Reshaping a minibinder against RimI

The target is the ribosomal protein S18 acetylase RimI from Solitalea: MLTYKKASLNDIPIIMDLAERSWKVTYKDIISAEQIEYMFNNSYSYDPLKNQMAEQGHTFLIAYEEENPVGFASFSLIGKTTFKLHKLYVVPETQGKGIGRYLVEAVIREVKRLGASILELNVNRYNAKAKAFYDRIGFEVYKEVDIPLGDFFLNDYILRKKL

The starting binder has 88 residues: MLTEEQAKKLAIKAKDEVYKELSKVGNIPINKLVLLDNGQWKFNLFIVISDDDSDEPPDELLRRKYRIDKDGTVVFIKEDKVPNEPTP

Computed backbone of the complex, before any changes:
Amino acid sequence: MLTYKKASLNDIPIIMDLAERSWKVTYKDIISAEQIEYMFNNSYSYDPLKNQMAEQGHTFLIAYEEENPVGFASFSLIGKTTFKLHKLYVVPETQGKGIGRYLVEAVIREVKRLGASILELNVNRYNAKAKAFYDRIGFEVYKEVDIPLGDFFLNDYILRKKL
Amino acid sequence: MLTEEQAKKLAIKAKDEVYKELSKVGNIPINKLVLLDNGQWKFNLFIVISDDDSDEPPDELLRRKYRIDKDGTVVFIKEDKVPNEPTP
């Protein structure tokens, strides 16, 4: 049985563990190990997560299978009625069980309740698996962007789903 | 000490005052409120102002910071701008 909850600051250690077990594996064959470590430390260490939740207005959802945390997502307002799905990660041993779709649908419910008309996200152009996943949910390419991040670039599609 | 529900109702009043004060404001969600050790609450409002119907997000959001005292008094602390940038 799948459930989800909105995370509190007390849940940050759970999110850190999930990100290490999911995010790092996701990018292993897509970007360099140096880029992986740089991006992970900037986004998934304790203080960055705390700042995202407490100071940047990000809402985190944690998905559970029974009582076991298996994935997380985060979102925030970015435009008048546009929300952004910033993060979506599921631990590899549970992939193929529909947890990613469960979390996206949870985010859609939450942002619709908040008045969203568009849900936006970034996906690395070389992450074909993630791109296909979002295509199946009904997201469409809006733009291609190259975003500088330190000495690296994020080579992304921006995808949108009209809600 | 106020409950989270009571604090949220007060945050909604602060949101309504923003709508009275500012024009061309998008939706203002009530995000997570934080209970401080001293029994006060704090919350932020994130405000998007735009003259047009463009789907392009602005580069910055307006952030208003508030504190709610134990007696229910809402105190405006400051207003600043925060980057509206993607995270990896």
């Amino acid at each position: 049985m799948l459930t989800y909850k909105k995370a509190s600051l007390n849940d940050i250690p759970i999110i850190m563990d999930l990100a290490e077990r999911s995010w790092k594996v996701t990018y292993k064959d897509i970007i360099s190990a140096e880029q992986i470590e740089y991006m992970f430390n900037n986004s998934y260490s304790y203080d960055p997560l705390k700042n995202q939740m407490a100071e940047q207005g990000h809402t985190f959802l944690i998905a559970y299978e029974e009582e076991n945390p298996v994935g997380f997502a985060s979102f925030s307002l970015i435009g008048k009625t546009t929300f952004k799905l910033h993060k979506l990660y599921v631990v590899p041993e549970t992939q193929g069980k529909g947890i990613g779709r469960y979390l996206v649908e949870a985010v859609i419910r939450e942002v619709k309740r908040l008045g969203a008309s568009i849900l936006e996200l970034n996906v690395n152009r070389y992450n074909a698996k993630a791109k296909a996943f979002y295509d199946r949910i009904g997201f469409e390419v809006y733009k291609e962007v190259d975003i500088p991040l330190g000495d690296f670039f994020l080579n992304d599609y921006i995808l949108r789903k009209k809600l | 000490m106020l409950t989270e529900e009571q604090a949220k109702k007060l945050a909604i009043k602060a949101k309504d005052e923003v709508y009275k004060e500012l024009s061309k404001v998008g939706n203002i969600p009530i995000n997570k409120l934080v209970l401080l050790d001293n029994g006060q609450w704090k919350f932020n409002l994130f405000i998007v102002i735009s003259d047009d119907d463009s789907d392009e997000p602005p580069d910055e959001l307006l952030r208003r910071k508030y504190r709610i005292d134990k007696d229910g008094t809402v105190v405006f602390i400051k207003e600043d701008k925060v980057p509206n940038e993607p995270t990896p």

The binder's sheet lies against the target's L77 to K80 segment and the helix end at A54 to Q56. A binder loop passes target Y142 and K143, and the tail reaches M39 and I147. All structures and binding changes here come from prediction, not measurement. Below, swapped residues belong to the binder and the partners they touch to the target.

The first candidate is P58V, in a loop where proline only grazes I78. If it is introduced, the predicted verdict is a large improvement, and it becomes the running best. V58 forms a backbone hydrogen bond with I78. Proline lacks an amide hydrogen, so the swap probably frees the backbone to pair with the target's strand.

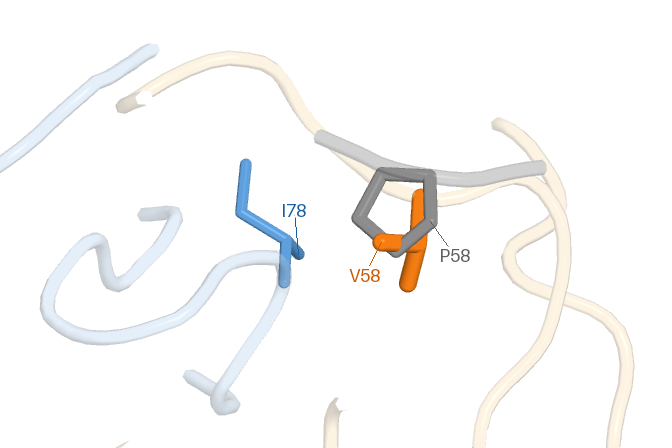
P58V beside target I78, with the old side chain gray, the new one orange and target residues blue. These views use one predicted model apiece and draw its polar contacts as dashes; some don't hold up in repeat predictions, and the text doesn't count them.

V48I and L61Y alter strand residues that both pack on L77, with V48 also covering G79 and K80. Introducing them sharply lowers predicted binding, and no reliable pose emerges. Both add bulk, which may crowd a close fit.

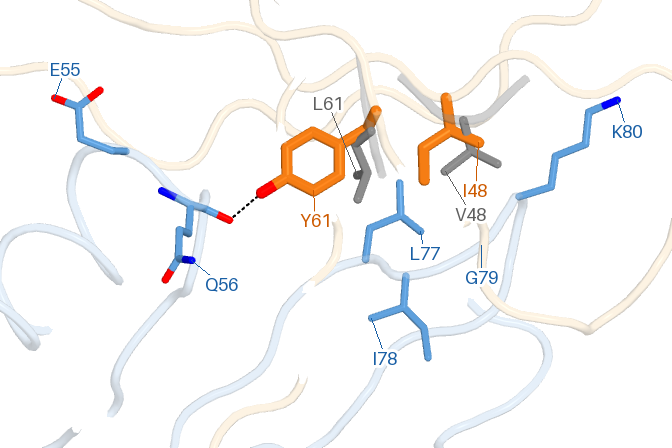
V48I and L61Y near target L77, I78, G79 and K80.

Next come S50H and P57K. The backbone of S50 hydrogen-bonds to K80, and P57 rests on I78. The computed verdict is strongly destabilizing, and the binder cannot be placed with confidence. Lysine may loosen a loop that proline held in shape, although histidine could equally be responsible.

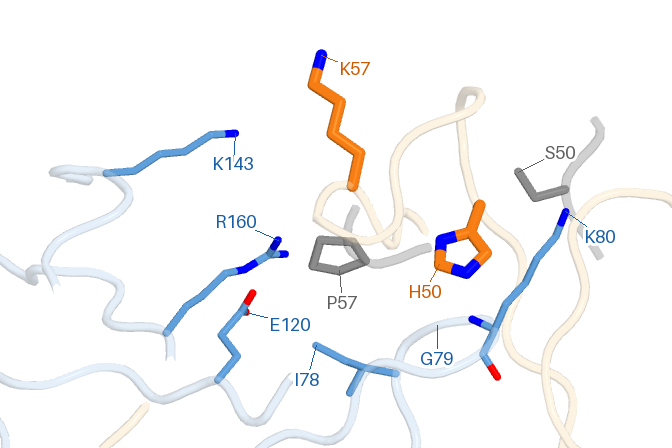
P57K and S50H near target I78, G79 and K80.

P29F, N31K and E56D come together. In the first strand, P29 packs on L77, F83 and L114, while N31 hydrogen-bonds to K6 and T59 and touches L114. In the loop, E56 bonds to Y142 and forms a salt bridge with K143. Predicted binding gets much worse. The pose is too uncertain to show why, though a lysine near target K6 could be repelled.

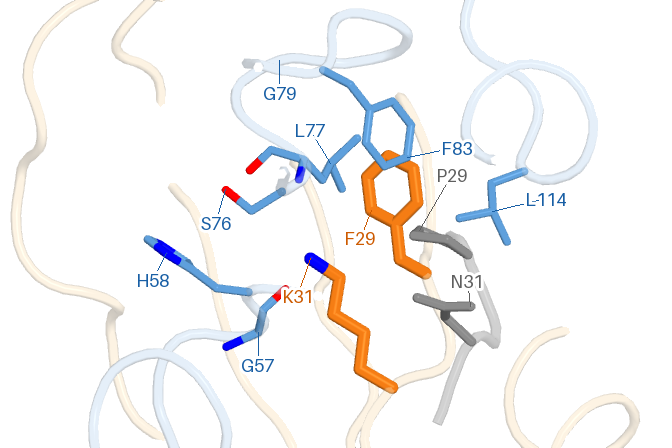
P29F and N31K laid onto the earlier pose, near target L77, F83 and L114.

P29F is then tried alone, against the same L77, F83 and L114 patch. For this binder, predicted association is heavily disfavored relative to the running best. F29 keeps L77 and L114 but misses F83, and binder N27 loses its backbone pairing with K80. In this setting the ring seems to displace its strand.

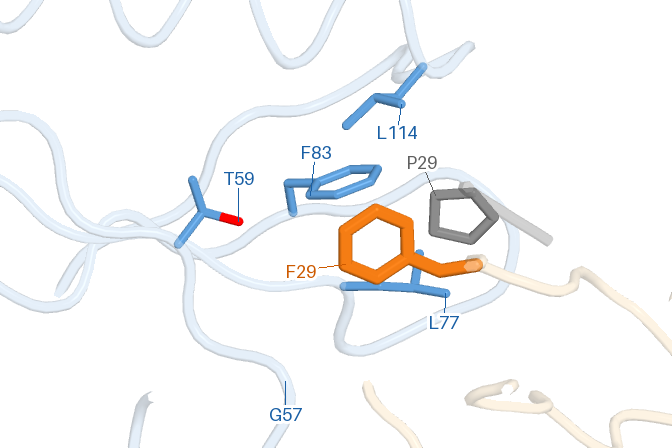
P29F near target L77, F83 and L114.

F46T and S50E change the second strand, where F46 lies across E55, Q56 and G57 and S50 bonds to K80 through its backbone. With both introduced, the predicted verdict is severe impairment, without a dependable pose. Threonine plausibly covers too little of the surface the ring occupied.

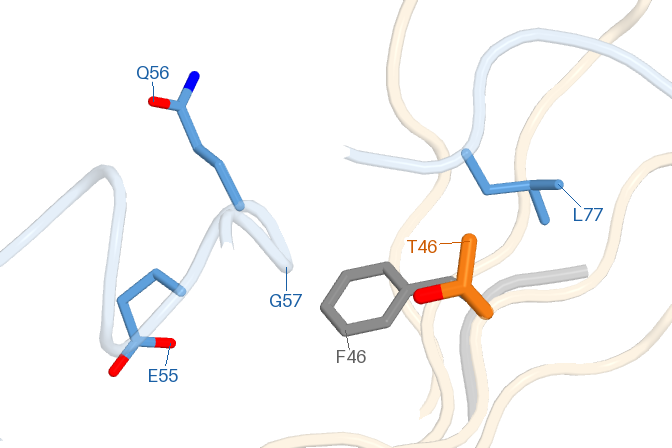
F46T laid onto the earlier pose, near target E55, Q56 and G57.

D52E lengthens a loop residue that brushes K80, and V82L enlarges a strand residue packed on Q56. Introducing them greatly lowers expected binding and leaves the pose unresolved. The contacts do not explain so large a loss from such conservative swaps.

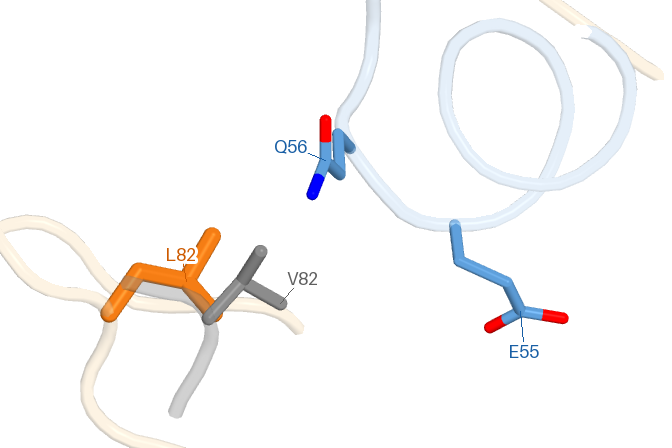
V82L near target E55 and Q56.

The next candidate combines D55T, P86Y and P88F. The backbone of D55 bonds to T82. In the tail, P86 touches I147, and P88 touches M39 while its backbone bonds to Y44 and K87. The computed verdict is stabilizing, and all three swaps join the running best. T55 adds hydrogen bonds to R160 and packs on I118. Y86 lies on K84, N122 and L154, and F88 reaches M39, S43 and L149 with its backbone bonds intact. The rings likely fill space the prolines left open, but no single swap can take the credit.

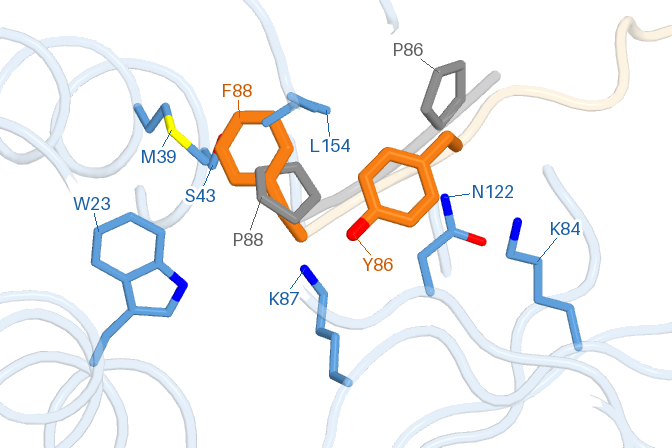
P88F and P86Y among target W23, M39, S43, K84, N122 and L154.

V48F, D53N and T55N follow. V48 sits on L77, G79 and K80, D53 skims K80, and T55 holds T82, I118 and R160. Predicted binding gets far worse, and no credible pose is found. As with isoleucine, position 48 may lack room, though the loop also gives up a charge beside K80.

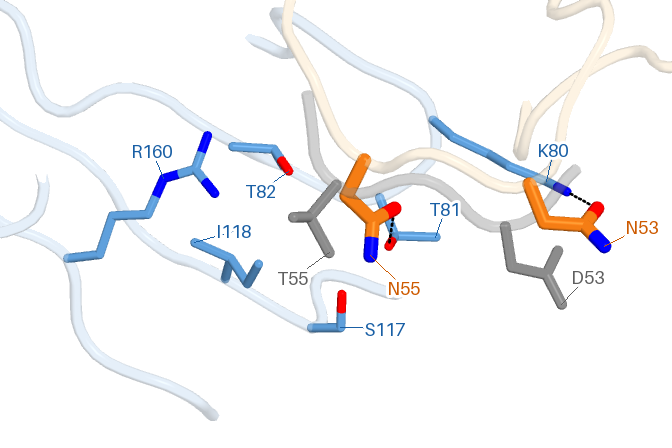
T55N and D53N near target K80, T82, I118 and R160.

R63Q replaces a third-strand arginine that forms a salt bridge with E55 and bonds to its backbone. Predicted association is strongly disfavored relative to the running best. Q63 hardly reaches A54 and E55, and binder N44 loses its bond to A54. Arginine's length and charge both appear to matter at this helix end.

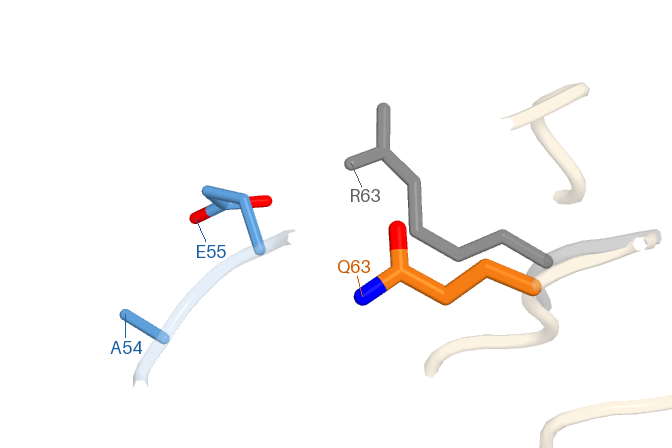
R63Q beside target A54 and E55.

P29F returns with L35F. P29 now packs on L77 and L114, while L35, along the same strand, has no lasting target contact. If both are introduced, the predicted verdict is improvement, and both are carried forward. F29 settles among L77, T81, F83 and G115, and F35 packs on L9 and A54. Binder N31 and L33 also find new packing, which suggests that the strand reseats. Since P29F alone was unfavorable earlier, its fit probably depends on L35F, the intervening swaps, or both.

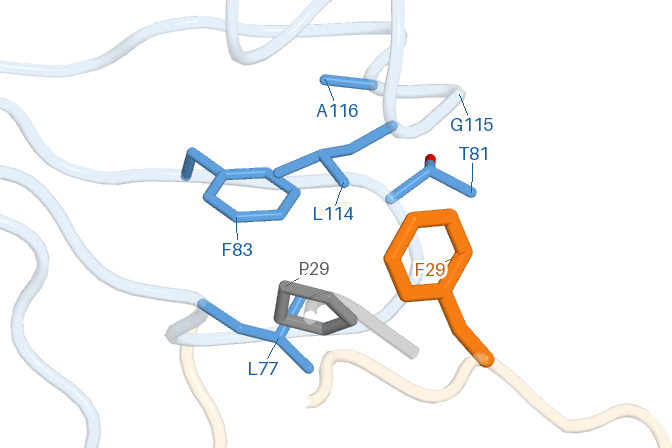
P29F, with the old binder laid onto the new pose, near target L77, T81, F83 and G115.

E56D and L61W are next. E56 engages Y142 and K143, and L61 packs on L77. Introducing the pair markedly lowers predicted binding. D56 keeps the hydrogen bond to Y142 but loses the K143 salt bridge, presumably because it is shorter. W61 adds contact with I78, yet binder N31 leaves L77 and F83, so crowding may contribute.

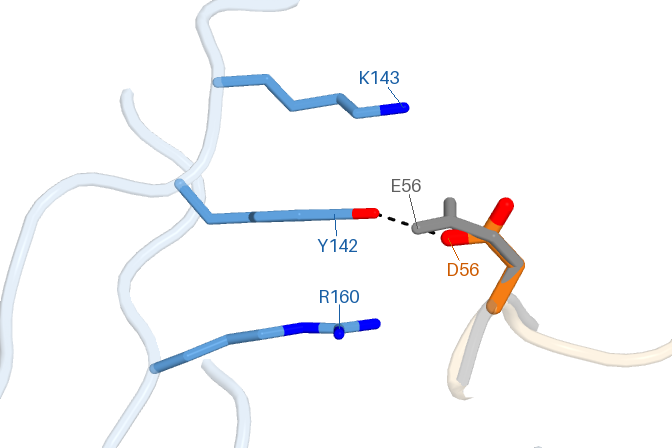
E56D near target Y142, K143 and R160.

D37L, F46R and E85V form another candidate. D37 touches L9 and pairs with the charge of K50, F46 covers E55 to G57, and E85 grazes Q56. The computed verdict is strongly destabilizing. L37 keeps L9 but forfeits the salt bridge, R46 trades much of the ring's packing for bonds to the Q56 and L77 backbones, and V85 packs on Q56. The new contacts apparently cannot repay those lost.

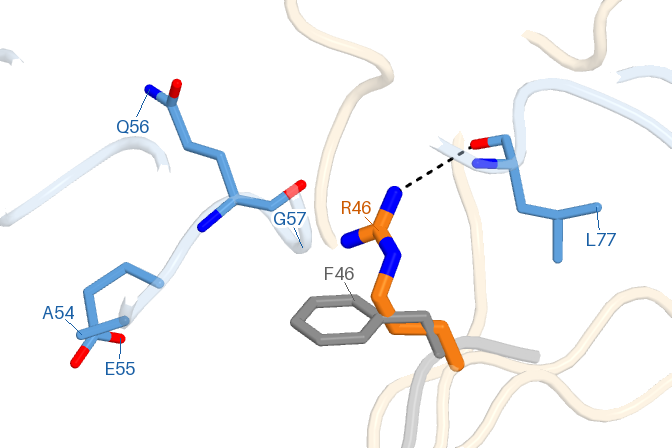
F46R near target E55, Q56, G57 and L77.

F46P and Y86P remove the ring over E55 to G57 and the tyrosine that now packs on N122, I147 and L154 and bonds to D156. Predicted binding gets much worse. P46 scarcely meets L77, and P86 retains only I147. Lost packing is a likely cause, and proline may also distort the second strand.

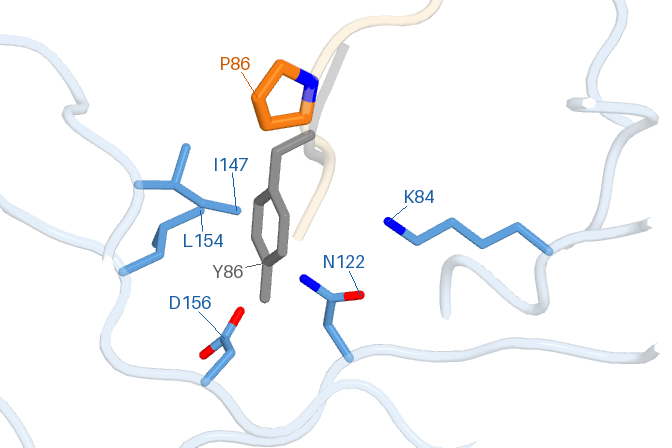
Y86P near target N122, I147, L154 and D156.

N44D, R63W and E85P all act near the target's helix end, where N44 bonds to the A54 backbone, R63 holds E55, and E85 brushes Q56. Predicted association falls far below that of the running best, with no trustworthy pose. Aspartate cannot donate asparagine's hydrogen bond, and tryptophan cannot form a salt bridge, so this acidic spot probably loses its complement.

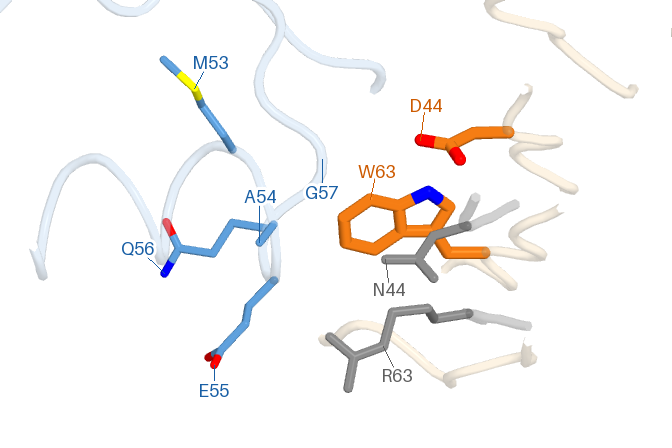
R63W and N44D near target A54, E55 and Q56.

S54M, E85V and Y86L change two residues that lightly touch K80 and Q56, respectively, and the tyrosine on N122, I147, L154 and D156. If they are introduced, the predicted verdict is impairment. M54 and V85 remain marginal, while L86 keeps only I147. Leucine seems to lack the reach and the hydroxyl that suit this partly polar patch.

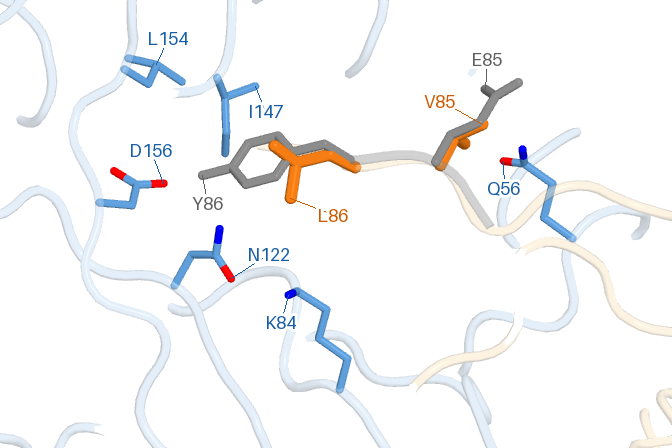
Y86L and E85V near target Q56, N122, I147, L154 and D156.

L36V shortens a strand residue that skims L9, and D52Y replaces one whose backbone now bonds to K80. Introducing them lowers predicted binding. V36 loses touch with the target, Y52 keeps the backbone bond, and binder N31 slips off L77 and F83. Removing a negative charge near K80 may matter, but the contacts give no clear answer.

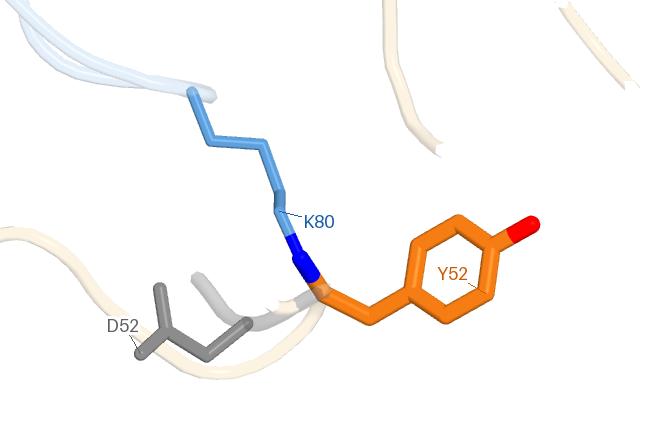
D52Y beside target K80, with the old binder laid onto the new pose.

L61H changes only the leucine packed on L77. The computed verdict is strongly destabilizing. H61 still touches L77 and even bonds to its backbone, but binder N31 again loses L77 and F83. Together with the tyrosine and tryptophan candidates, this suggests that a ring fits here less well than leucine.

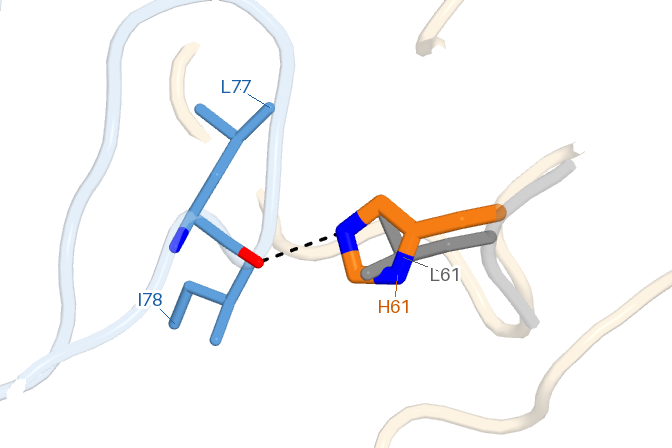
L61H beside target L77 and I78.

The best design overall carries P29F, L35F, D55T, P58V, P86Y and P88F. It has a confidently modelled interface and is predicted to bind far better than the start.

Its sequence is: MLTEEQAKKLAIKAKDEVYKELSKVGNIFINKLVFLDNGQWKFNLFIVISDDDSTEPVDELLRRKYRIDKDGTVVFIKEDKVPNEYTF

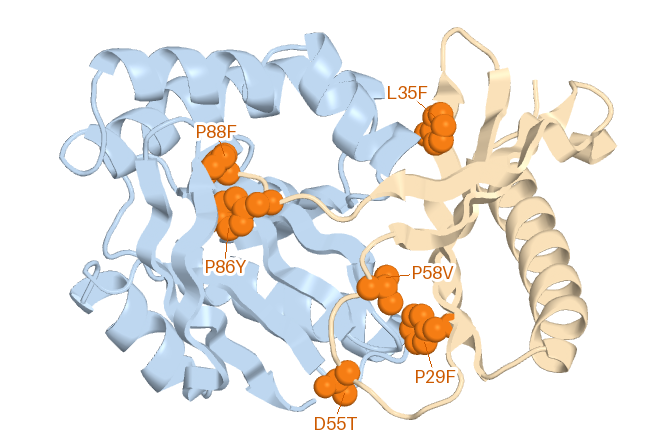
The final complex, with the target pale blue, the binder pale orange and the changed side chains as orange spheres.

The predictions favor a binder that pairs its backbone with target I78, as V58 does, and covers target L77 with compact aliphatic side chains at binder positions 48 and 61. At the target's helix end they favor a long positive side chain at 63 for E55, most clearly, along with a phenylalanine at 46 and a hydrogen-bond donor at 44. Aromatics suit the binder's tail, with Y86 facing target N122 and D156 and F88 facing W23, M39 and L149. Phenylalanines at 29 and 35 are favored as a pair, in the setting tested.

On weaker evidence, drawn from combined swaps, the predictions favor keeping binder T55 by target R160, E56 by K143, D37 by K50, and the aspartates near K80. They disfavor rings at 61, added bulk at 48, smaller side chains at 46 or 86, and loss of the charge at 63.